Designing a nanobody against PilT

A phenylalanine is the only aromatic residue at this largely helical site on the twitching motility protein PilT from Paenibacillus. The sequence used may be just one domain of the protein.

Target: MIGTVVTLSRFLLDTNVCIYCLDGNPKIINYLGDIIRNPHNELILSVITEAELFSSTKVYNNPSLKAEISSFIDSTDEVKEITREIACTAGEIRAYFHQNLGKKIKLPDALIAATAIHLKATLVSNNDRDFTDALSRYETVYYNPVK

The binder is a nanobody of 126 residues, numbered sequentially along its chain.

Starting binder: QVQLVESGGGPVEAGGSLRLSCAASGRNHEKRSIAWFRQAPGKEREFLSVLSQSGSASSIADSVKGRFTMSRDPAKITVYLQMNGLKPEDTAVYYCAALPFYTRYVVSRPEYYDDWGQGTQVTVSS

This is the structural model for those sequences.
């Protein structure tokens, strides 16, 4: 397909996928490379993922690793901020988990799911249990590149 | 696609210096890490150095550490390779290449680079 007007396909990466890539997993490296090389795709991170990538004490104490993570993030098309609309949807996902499923979803995961919903992006993650349920009432696609 | 054009190669005497330039243009060129490789006749492409788009992340091959330095001009999207203390074994075609994203796992591996320049010849006489 060589159309001059093509809808962008958006991919929101969860933190675990970013970590697999940074740790040298060749399947994930190739998957993300294919996304980036296709001009019809956008690769997006949440600011939540940015925070999580910088959170370990190993990263905190290692300027070289901080620089690598920053460069990885800068290669993506967008780092999406948490808007009030995203926050509200995340809260509704958490209420749904408590009321209808009798279980909990952590706020960072709910925020990432809500971000994918509002971006109309495929959520790329290795957290099938939470994200299958979190996205069950929405048209948002979930994909696990690890399995 | 990113377009890359190398310049600044040529003959130089052993012990001399040379500065190579890599001019980048095209879609999303400003988001790419740029690396230098070289290839001597009959040998595989050898990684030399990489610099991230912001310059905050870098890597350099042990074989040229202390002699070669990369820099980047963000305003013109030009990447430089300063080569000092040149030796006859540095004789090669020098290539710049663009990498879609930076990890220390991929930076030294030519198979992960999707855009390459045509190369510039460096010949170091003894």
């Amino acid at each position: 397909m060589i159309g001059t007007v093509v809808t962008l396909s958006r991919f929101l990466l969860d933190t675990n996928v970013c970590i697999y890539c940074l740790d040298g997993n060749p399947k994930i490296i190739n998957y993300l490379g294919d996304i980036i090389r296709n001009p019809h795709n956008e690769l997006i991170l949440s600011v939540i993922t940015e925070a999580e990538l910088f959170s370990s004490t190993k990263v905190y104490n290692n300027p070289s690793l901080k620089a690598e993570i920053s460069s990885f993030i800068d290669s993506t098309d967008e780092v999406k901020e948490i808007t009030r609309e995203i926050a509200c949807t995340a809260g509704e996902i958490r209420a749904y988990f408590h009321q209808n499923l009798g279980k909990k979803i952590k706020l960072p995961d709910a925020l990432i799911a809500a971000t994918a919903i509002h971006l109309k992006a495929t959520l790329v993650s290795n957290n099938d249990r939470d994200f299958t349920d979190a996205l069950s009432r929405y048209e948002t696609v979930y994909y696990n590149p690890v399995k | 696609q990113v377009q890359l054009v190398e310049s600044g190669g040529g003959p130089v005497e052993a012990g001399g210096s040379l500065r190579l330039s890599c001019a980048a243009s095209g879609r999303n060129h400003e988001k790419r890490s740029i690396a230098w490789f070289r290839q001597a006749p009959g040998k595989e492409r050898e990684f030399l150095s990489v610099l991230s788009q912001s310059g905050s992340a870098s890597s350099i091959a042990d074989s040229v550490k202390g002699r070669f330095t990369m820099s980047r001009d963000p305003a013109k999207i030009t990447v430089y390779l300063q080569m000092n203390g040149l030796k006859p074994e540095d004789t090669a075609v020098y290539y710049c290449a663009a990498l879609p994203f930076y990890t220390r796992y991929v930076v030294s591996r030519p198979e992960y680079y999707d855009d390459w320049g045509q190369g510039t010849q460096v010949t170091v006489s003894s």

Nothing here is tested at the bench: all structures and effects on binding are computed. Each variant is made from, and compared with, the incumbent, meaning the best design so far.

What happens when the binder takes P100V in its CDR3 loop?

Result: Predicted binding is stronger, and this variant becomes the incumbent. Valine rests against target I36, as proline did. Elsewhere, the backbones of binder Y102 and E111 gain hydrogen bonds to target S75 and R37, and binder Y112 gains one to target N30, while binder R27 leaves target P39. Removing proline's backbone constraint may let the loop settle better.

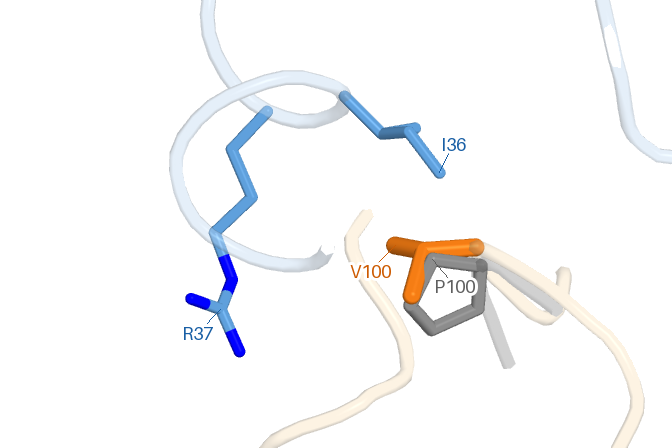
P100V near target I36 and R37, with the old side chain gray, the new one orange and target residues blue. Each close-up shows one of several predicted models, with close polar atoms joined by dashes; the text goes by what most predictions agree on, which may be fewer bonds.

How does Y112E, further along CDR3, fare?

Result: Predicted binding is far weaker. The tyrosine lies against target I29 and hydrogen-bonds to target N30, whereas the glutamate variant cannot be placed reliably. A charged carboxylate is probably a poor substitute for a ring covering a hydrophobic side chain.

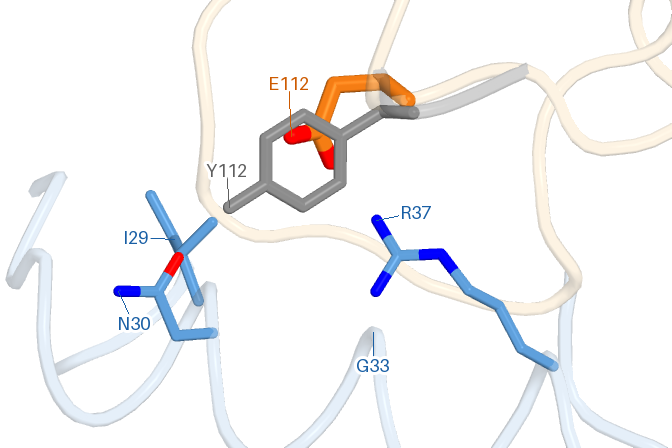
Y112E overlaid on the incumbent's pose, with target I29, N30, G33 and R37.

What about F101L, which exchanges one hydrophobic CDR3 residue for another?

Result: The model predicts weaker binding. Phenylalanine sits among target C21, I29, L32, I36 and F72, and leucine reaches all but L32. Despite some gains elsewhere, binder T103 loses target L22, and the hydrogen bonds to target N30 and R37 disappear. The smaller side chain seems to fill this hydrophobic patch less completely.

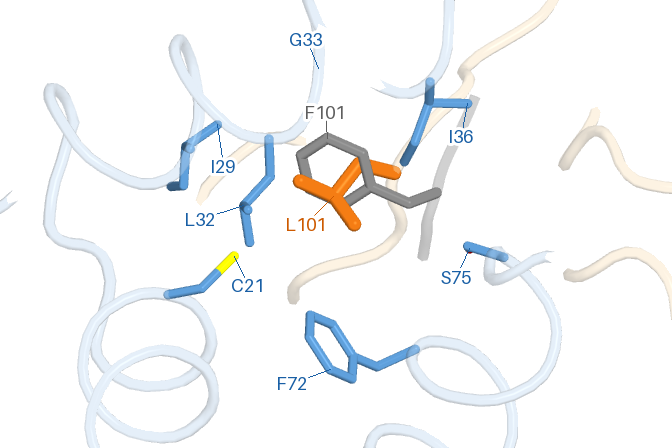
F101L among target C21, I29, L32, I36 and F72.

What follows from pairing A57S in CDR2 with Y105N in CDR3?

Result: Together they make predicted binding much weaker. Alanine simply touches target A67, while serine hydrogen-bonds to target S71 and the backbone of A67 and E68. Tyrosine covers target D23 and G24; asparagine keeps G24 and bonds to the target's L22 backbone. The new bonds may not repay the cost of displacing water, but neither change can be singled out.

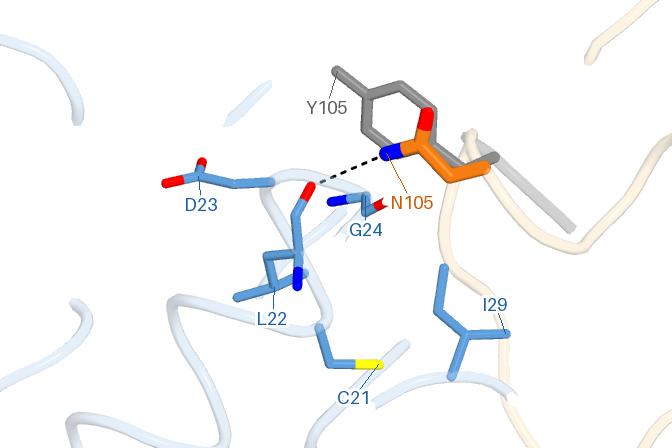
Y105N beside target L22, D23 and G24.

And if A57D in CDR2 comes with R104T in CDR3?

Result: Here predicted binding is far weaker. Aspartate still touches target A67, but brings a negative charge near target E68. Threonine retains arginine's packing and backbone hydrogen bond with E68, replacing the salt bridge with a hydrogen bond. Repulsion or the lost charge pair could be responsible, and this variant cannot separate them.

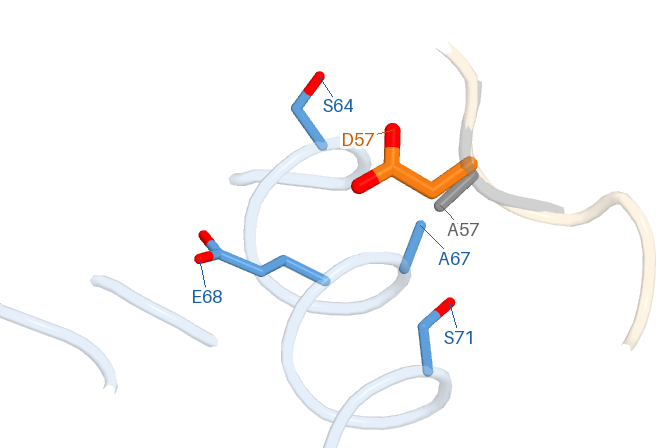
A57D with target S64, A67, E68 and S71.

What do two adjacent aspartates, Y102D and T103D, do in CDR3?

Result: Much weaker binding is predicted. In the incumbent, Y102 leans on target E68 and S71, and T103 on target C21 and L22. The variant has no dependable placement. Putting negative charges beside a glutamate and a hydrophobic surface is plausibly costly, though the share of each change is unknown.

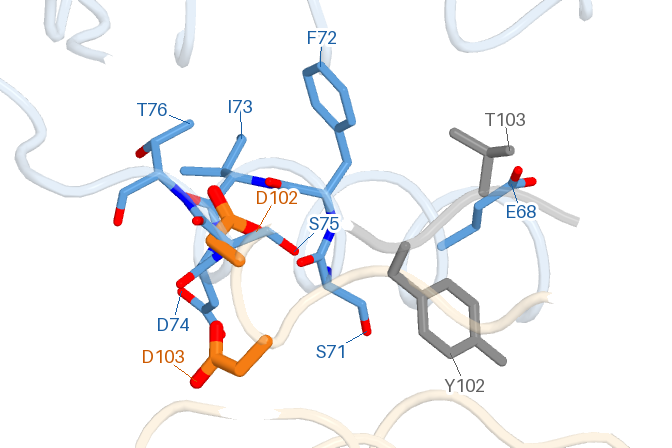
Y102D and T103D overlaid on the incumbent's pose, with target E68, S71, F72 and S75.

Where does F101S, a small polar residue in CDR3, lead?

Result: It leads to far weaker predicted binding. The model cannot say with confidence how this variant sits, so phenylalanine's contacts around target I36 and F72 have no clear replacement. Together with leucine, serine suggests that this position needs ample nonpolar bulk.

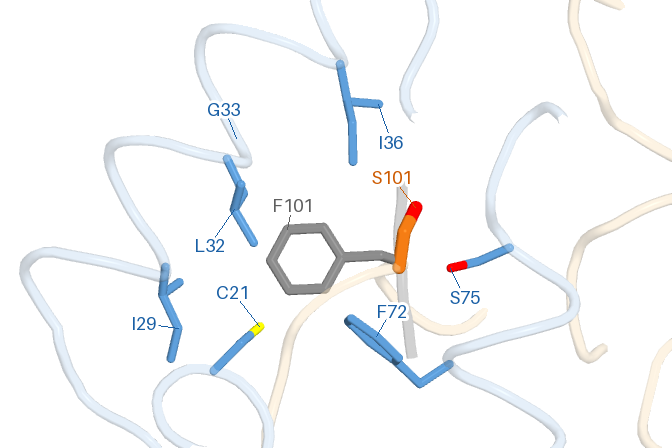
F101S with target C21, I29, L32, I36 and F72.

Suppose CDR3 gains one tyrosine and gives up another, through T103Y and Y105V?

Result: Predicted binding becomes much weaker. Threonine lies against target C21 and L22, and tyrosine against target D23 and G24, but the variant's position is too uncertain to assign new contacts. Crowding at binder position 103, lost coverage at 105, or both could be involved.

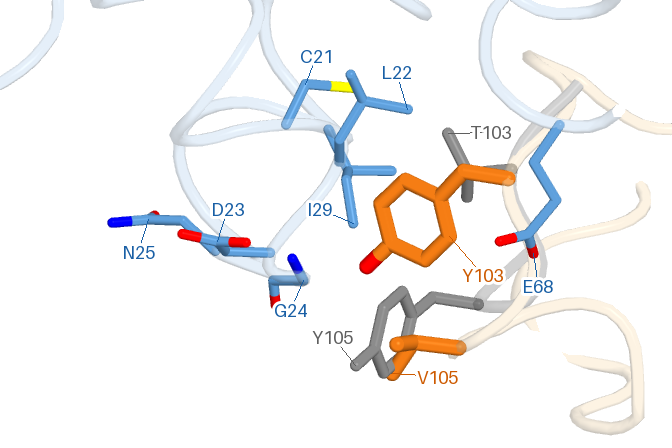
T103Y and Y105V with target C21, L22, D23 and G24.

What does Y105A do on its own in CDR3?

Result: This single change leaves predicted binding far weaker. Alanine only grazes target D23 and G24, and the binder shifts. It gains contacts with target P39 and D77, but binder F101 loses target I29, and binder S52 and Y102 lose target S71. Glycine leaves backbone exposed, a surface that a flat ring probably covers well.

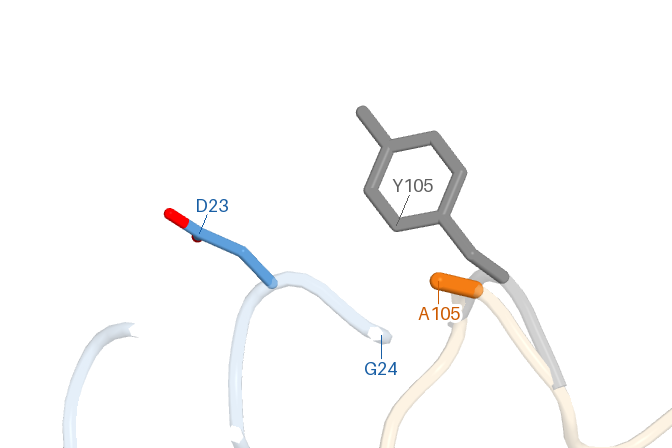
Y105A near target D23 and G24, with the old binder overlaid on the new pose.

How much does R104N, removing a charge from CDR3, matter?

Result: Predicted binding is about the same, and the incumbent stays. Asparagine keeps the packing and backbone hydrogen bond with target E68, and trades the salt bridge for a hydrogen bond. The charge therefore seems dispensable. Threonine made the same kinds of contact, which casts suspicion on A57D in that earlier pair without proving anything.

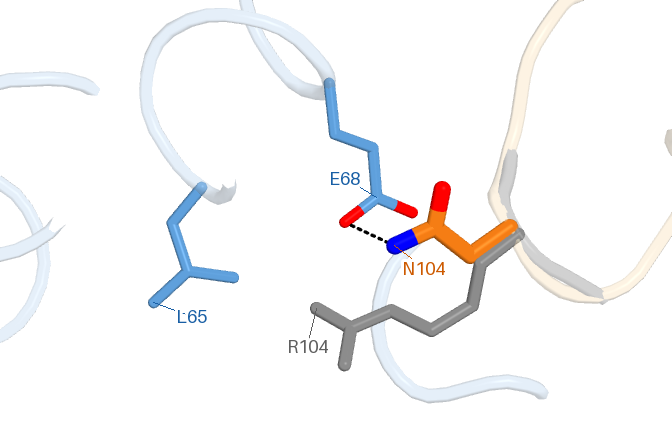
R104N with target L65 and E68.

What comes of placing a ring in CDR3 with T103F alone?

Result: The prediction is for much weaker binding. Phenylalanine keeps threonine's contacts with target C21 and L22 and adds I29 and F72. Meanwhile binder F101 gives up target C21 and I29 and reaches L43, and binder S52 loses target S71. The ring may be too bulky here, although the contacts alone do not explain so large a drop.

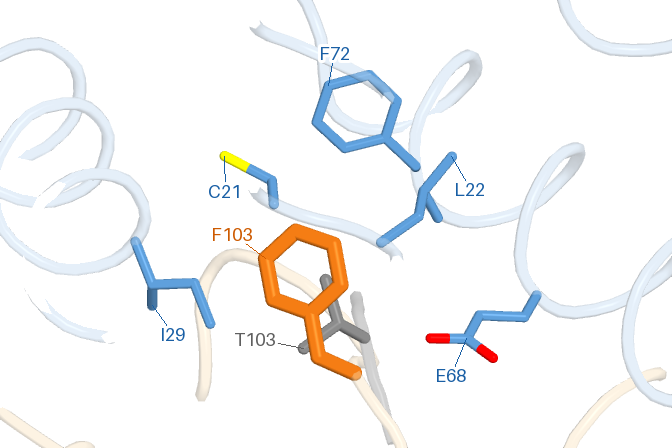
T103F among target C21, L22, I29, E68 and F72.

How does the branched, nonpolar side chain of Y112I behave in CDR3?

Result: With isoleucine, predicted binding is far weaker. Tyrosine reaches target I29 and N30, but isoleucine makes no lasting contact with the target. The binder moves, and its F101 also loses I29. Since glutamate fares poorly too, tyrosine's reach and shape probably matter more than hydrophobicity alone.

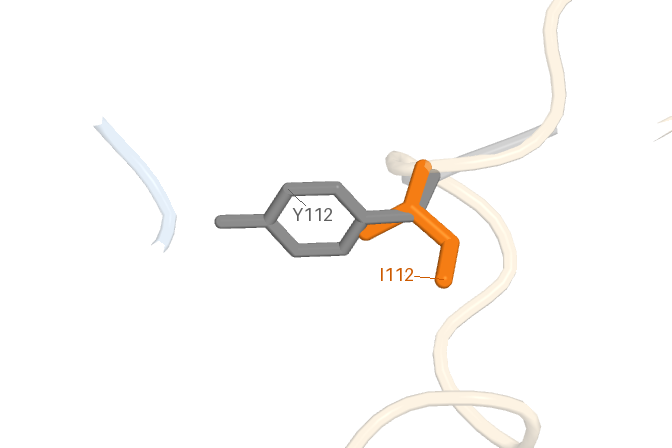
Y112I with the old binder overlaid on the new pose and no target residue near enough to draw.

What if CDR3 swaps one aromatic ring for another, with Y102H?

Result: Predicted binding turns out much weaker. Histidine preserves the contact with target S71 and the backbone hydrogen bond to target S75, but no longer lies against target E68. The smaller, more polar ring may cover this helix less well, though that modest difference hardly accounts for the size of the effect.

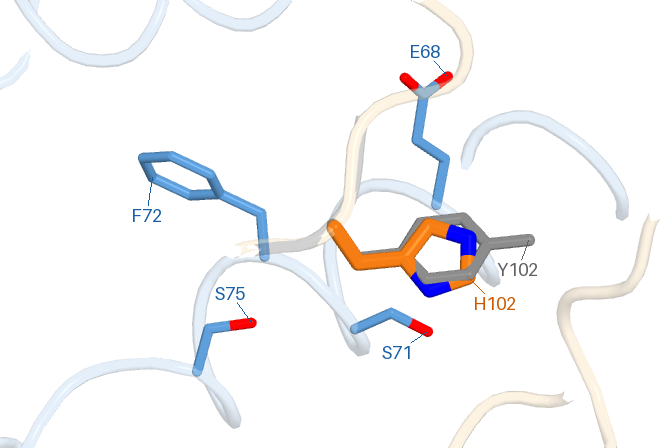
Y102H with target E68, S71, F72 and S75.

What is the effect of lengthening a CDR2 side chain with A57L?

Result: Far weaker binding is again predicted. Leucine extends alanine's contact from target A67 to E68, while binder S52 loses its hydrogen bond to target S71. The serine and aspartate variants also fare poorly, albeit with accompanying changes, so there may be little room for anything beyond a methyl group.

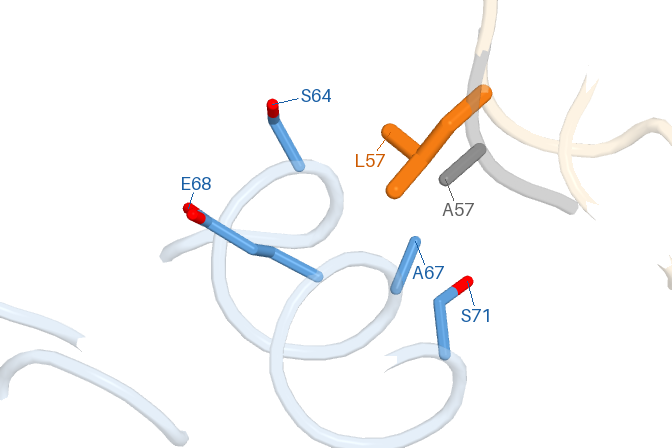
A57L with target S64, A67, E68 and S71.

How do S52D in CDR2 and T103I in CDR3 work together?

Result: Predicted binding is stronger, and both changes are carried forward. Aspartate keeps serine's hydrogen bond to target S71 and also presses against it. Isoleucine keeps threonine's contacts with target C21 and L22 and adds I29. Binder K31 and Q53 gain hydrogen bonds to the target's backbone at T76 and S71, while binder Y102 loses S71.

Binder F101 relinquishes target C21 and I29, just as with T103F, so that loss cannot alone explain the earlier outcome. Isoleucine may supply nonpolar surface without a ring's bulk, but neither change is tested separately.

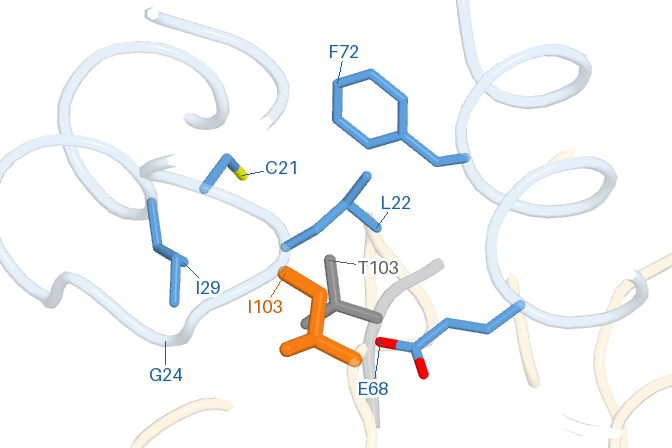
T103I among target C21, L22, I29, E68 and F72.

The best design overall carries S52D, P100V and T103I. Its predicted binding is far stronger than the starting binder's, and its interface is modelled with confidence.

Final binder: QVQLVESGGGPVEAGGSLRLSCAASGRNHEKRSIAWFRQAPGKEREFLSVLDQSGSASSIADSVKGRFTMSRDPAKITVYLQMNGLKPEDTAVYYCAALVFYIRYVVSRPEYYDDWGQGTQVTVSS

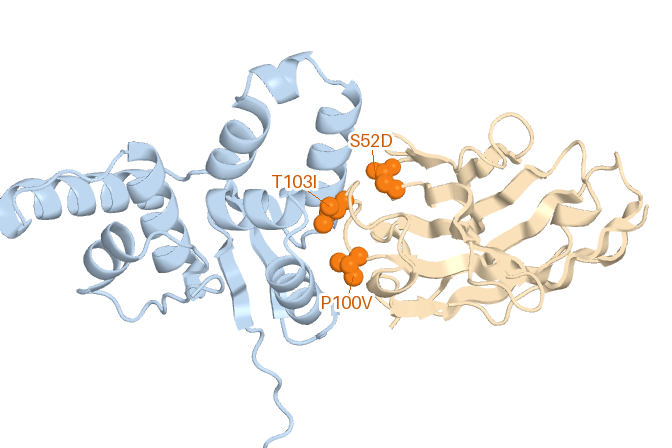
The final complex, with the target pale blue, the binder pale orange and the changed side chains as orange spheres.

What does this target want from a binder? The predictions favor a hydrophobic center supplied by CDR3: valine at 100 against target I36, phenylalanine at 101 against target L32, I36 and F72, and a medium, branched side chain at 103 against target C21, L22 and I29. Around it they favor tyrosines, with binder Y105 over target D23 and G24 and binder Y112 on target I29. Tyrosine is also preferred at 102, although it has no clear contact in the final model.

In CDR2, the predictions favor alanine at 57 facing target A67, and a short hydrogen-bonding residue at 52 facing target S71, with aspartate supported only alongside T103I. Binder position 104, facing target E68, accepts arginine or asparagine. They argue against shrinking F101, putting a ring at 103, enlarging A57, replacing those tyrosines or placing acids against the hydrophobic patch. Extra contacts alone do not guarantee stronger predicted binding.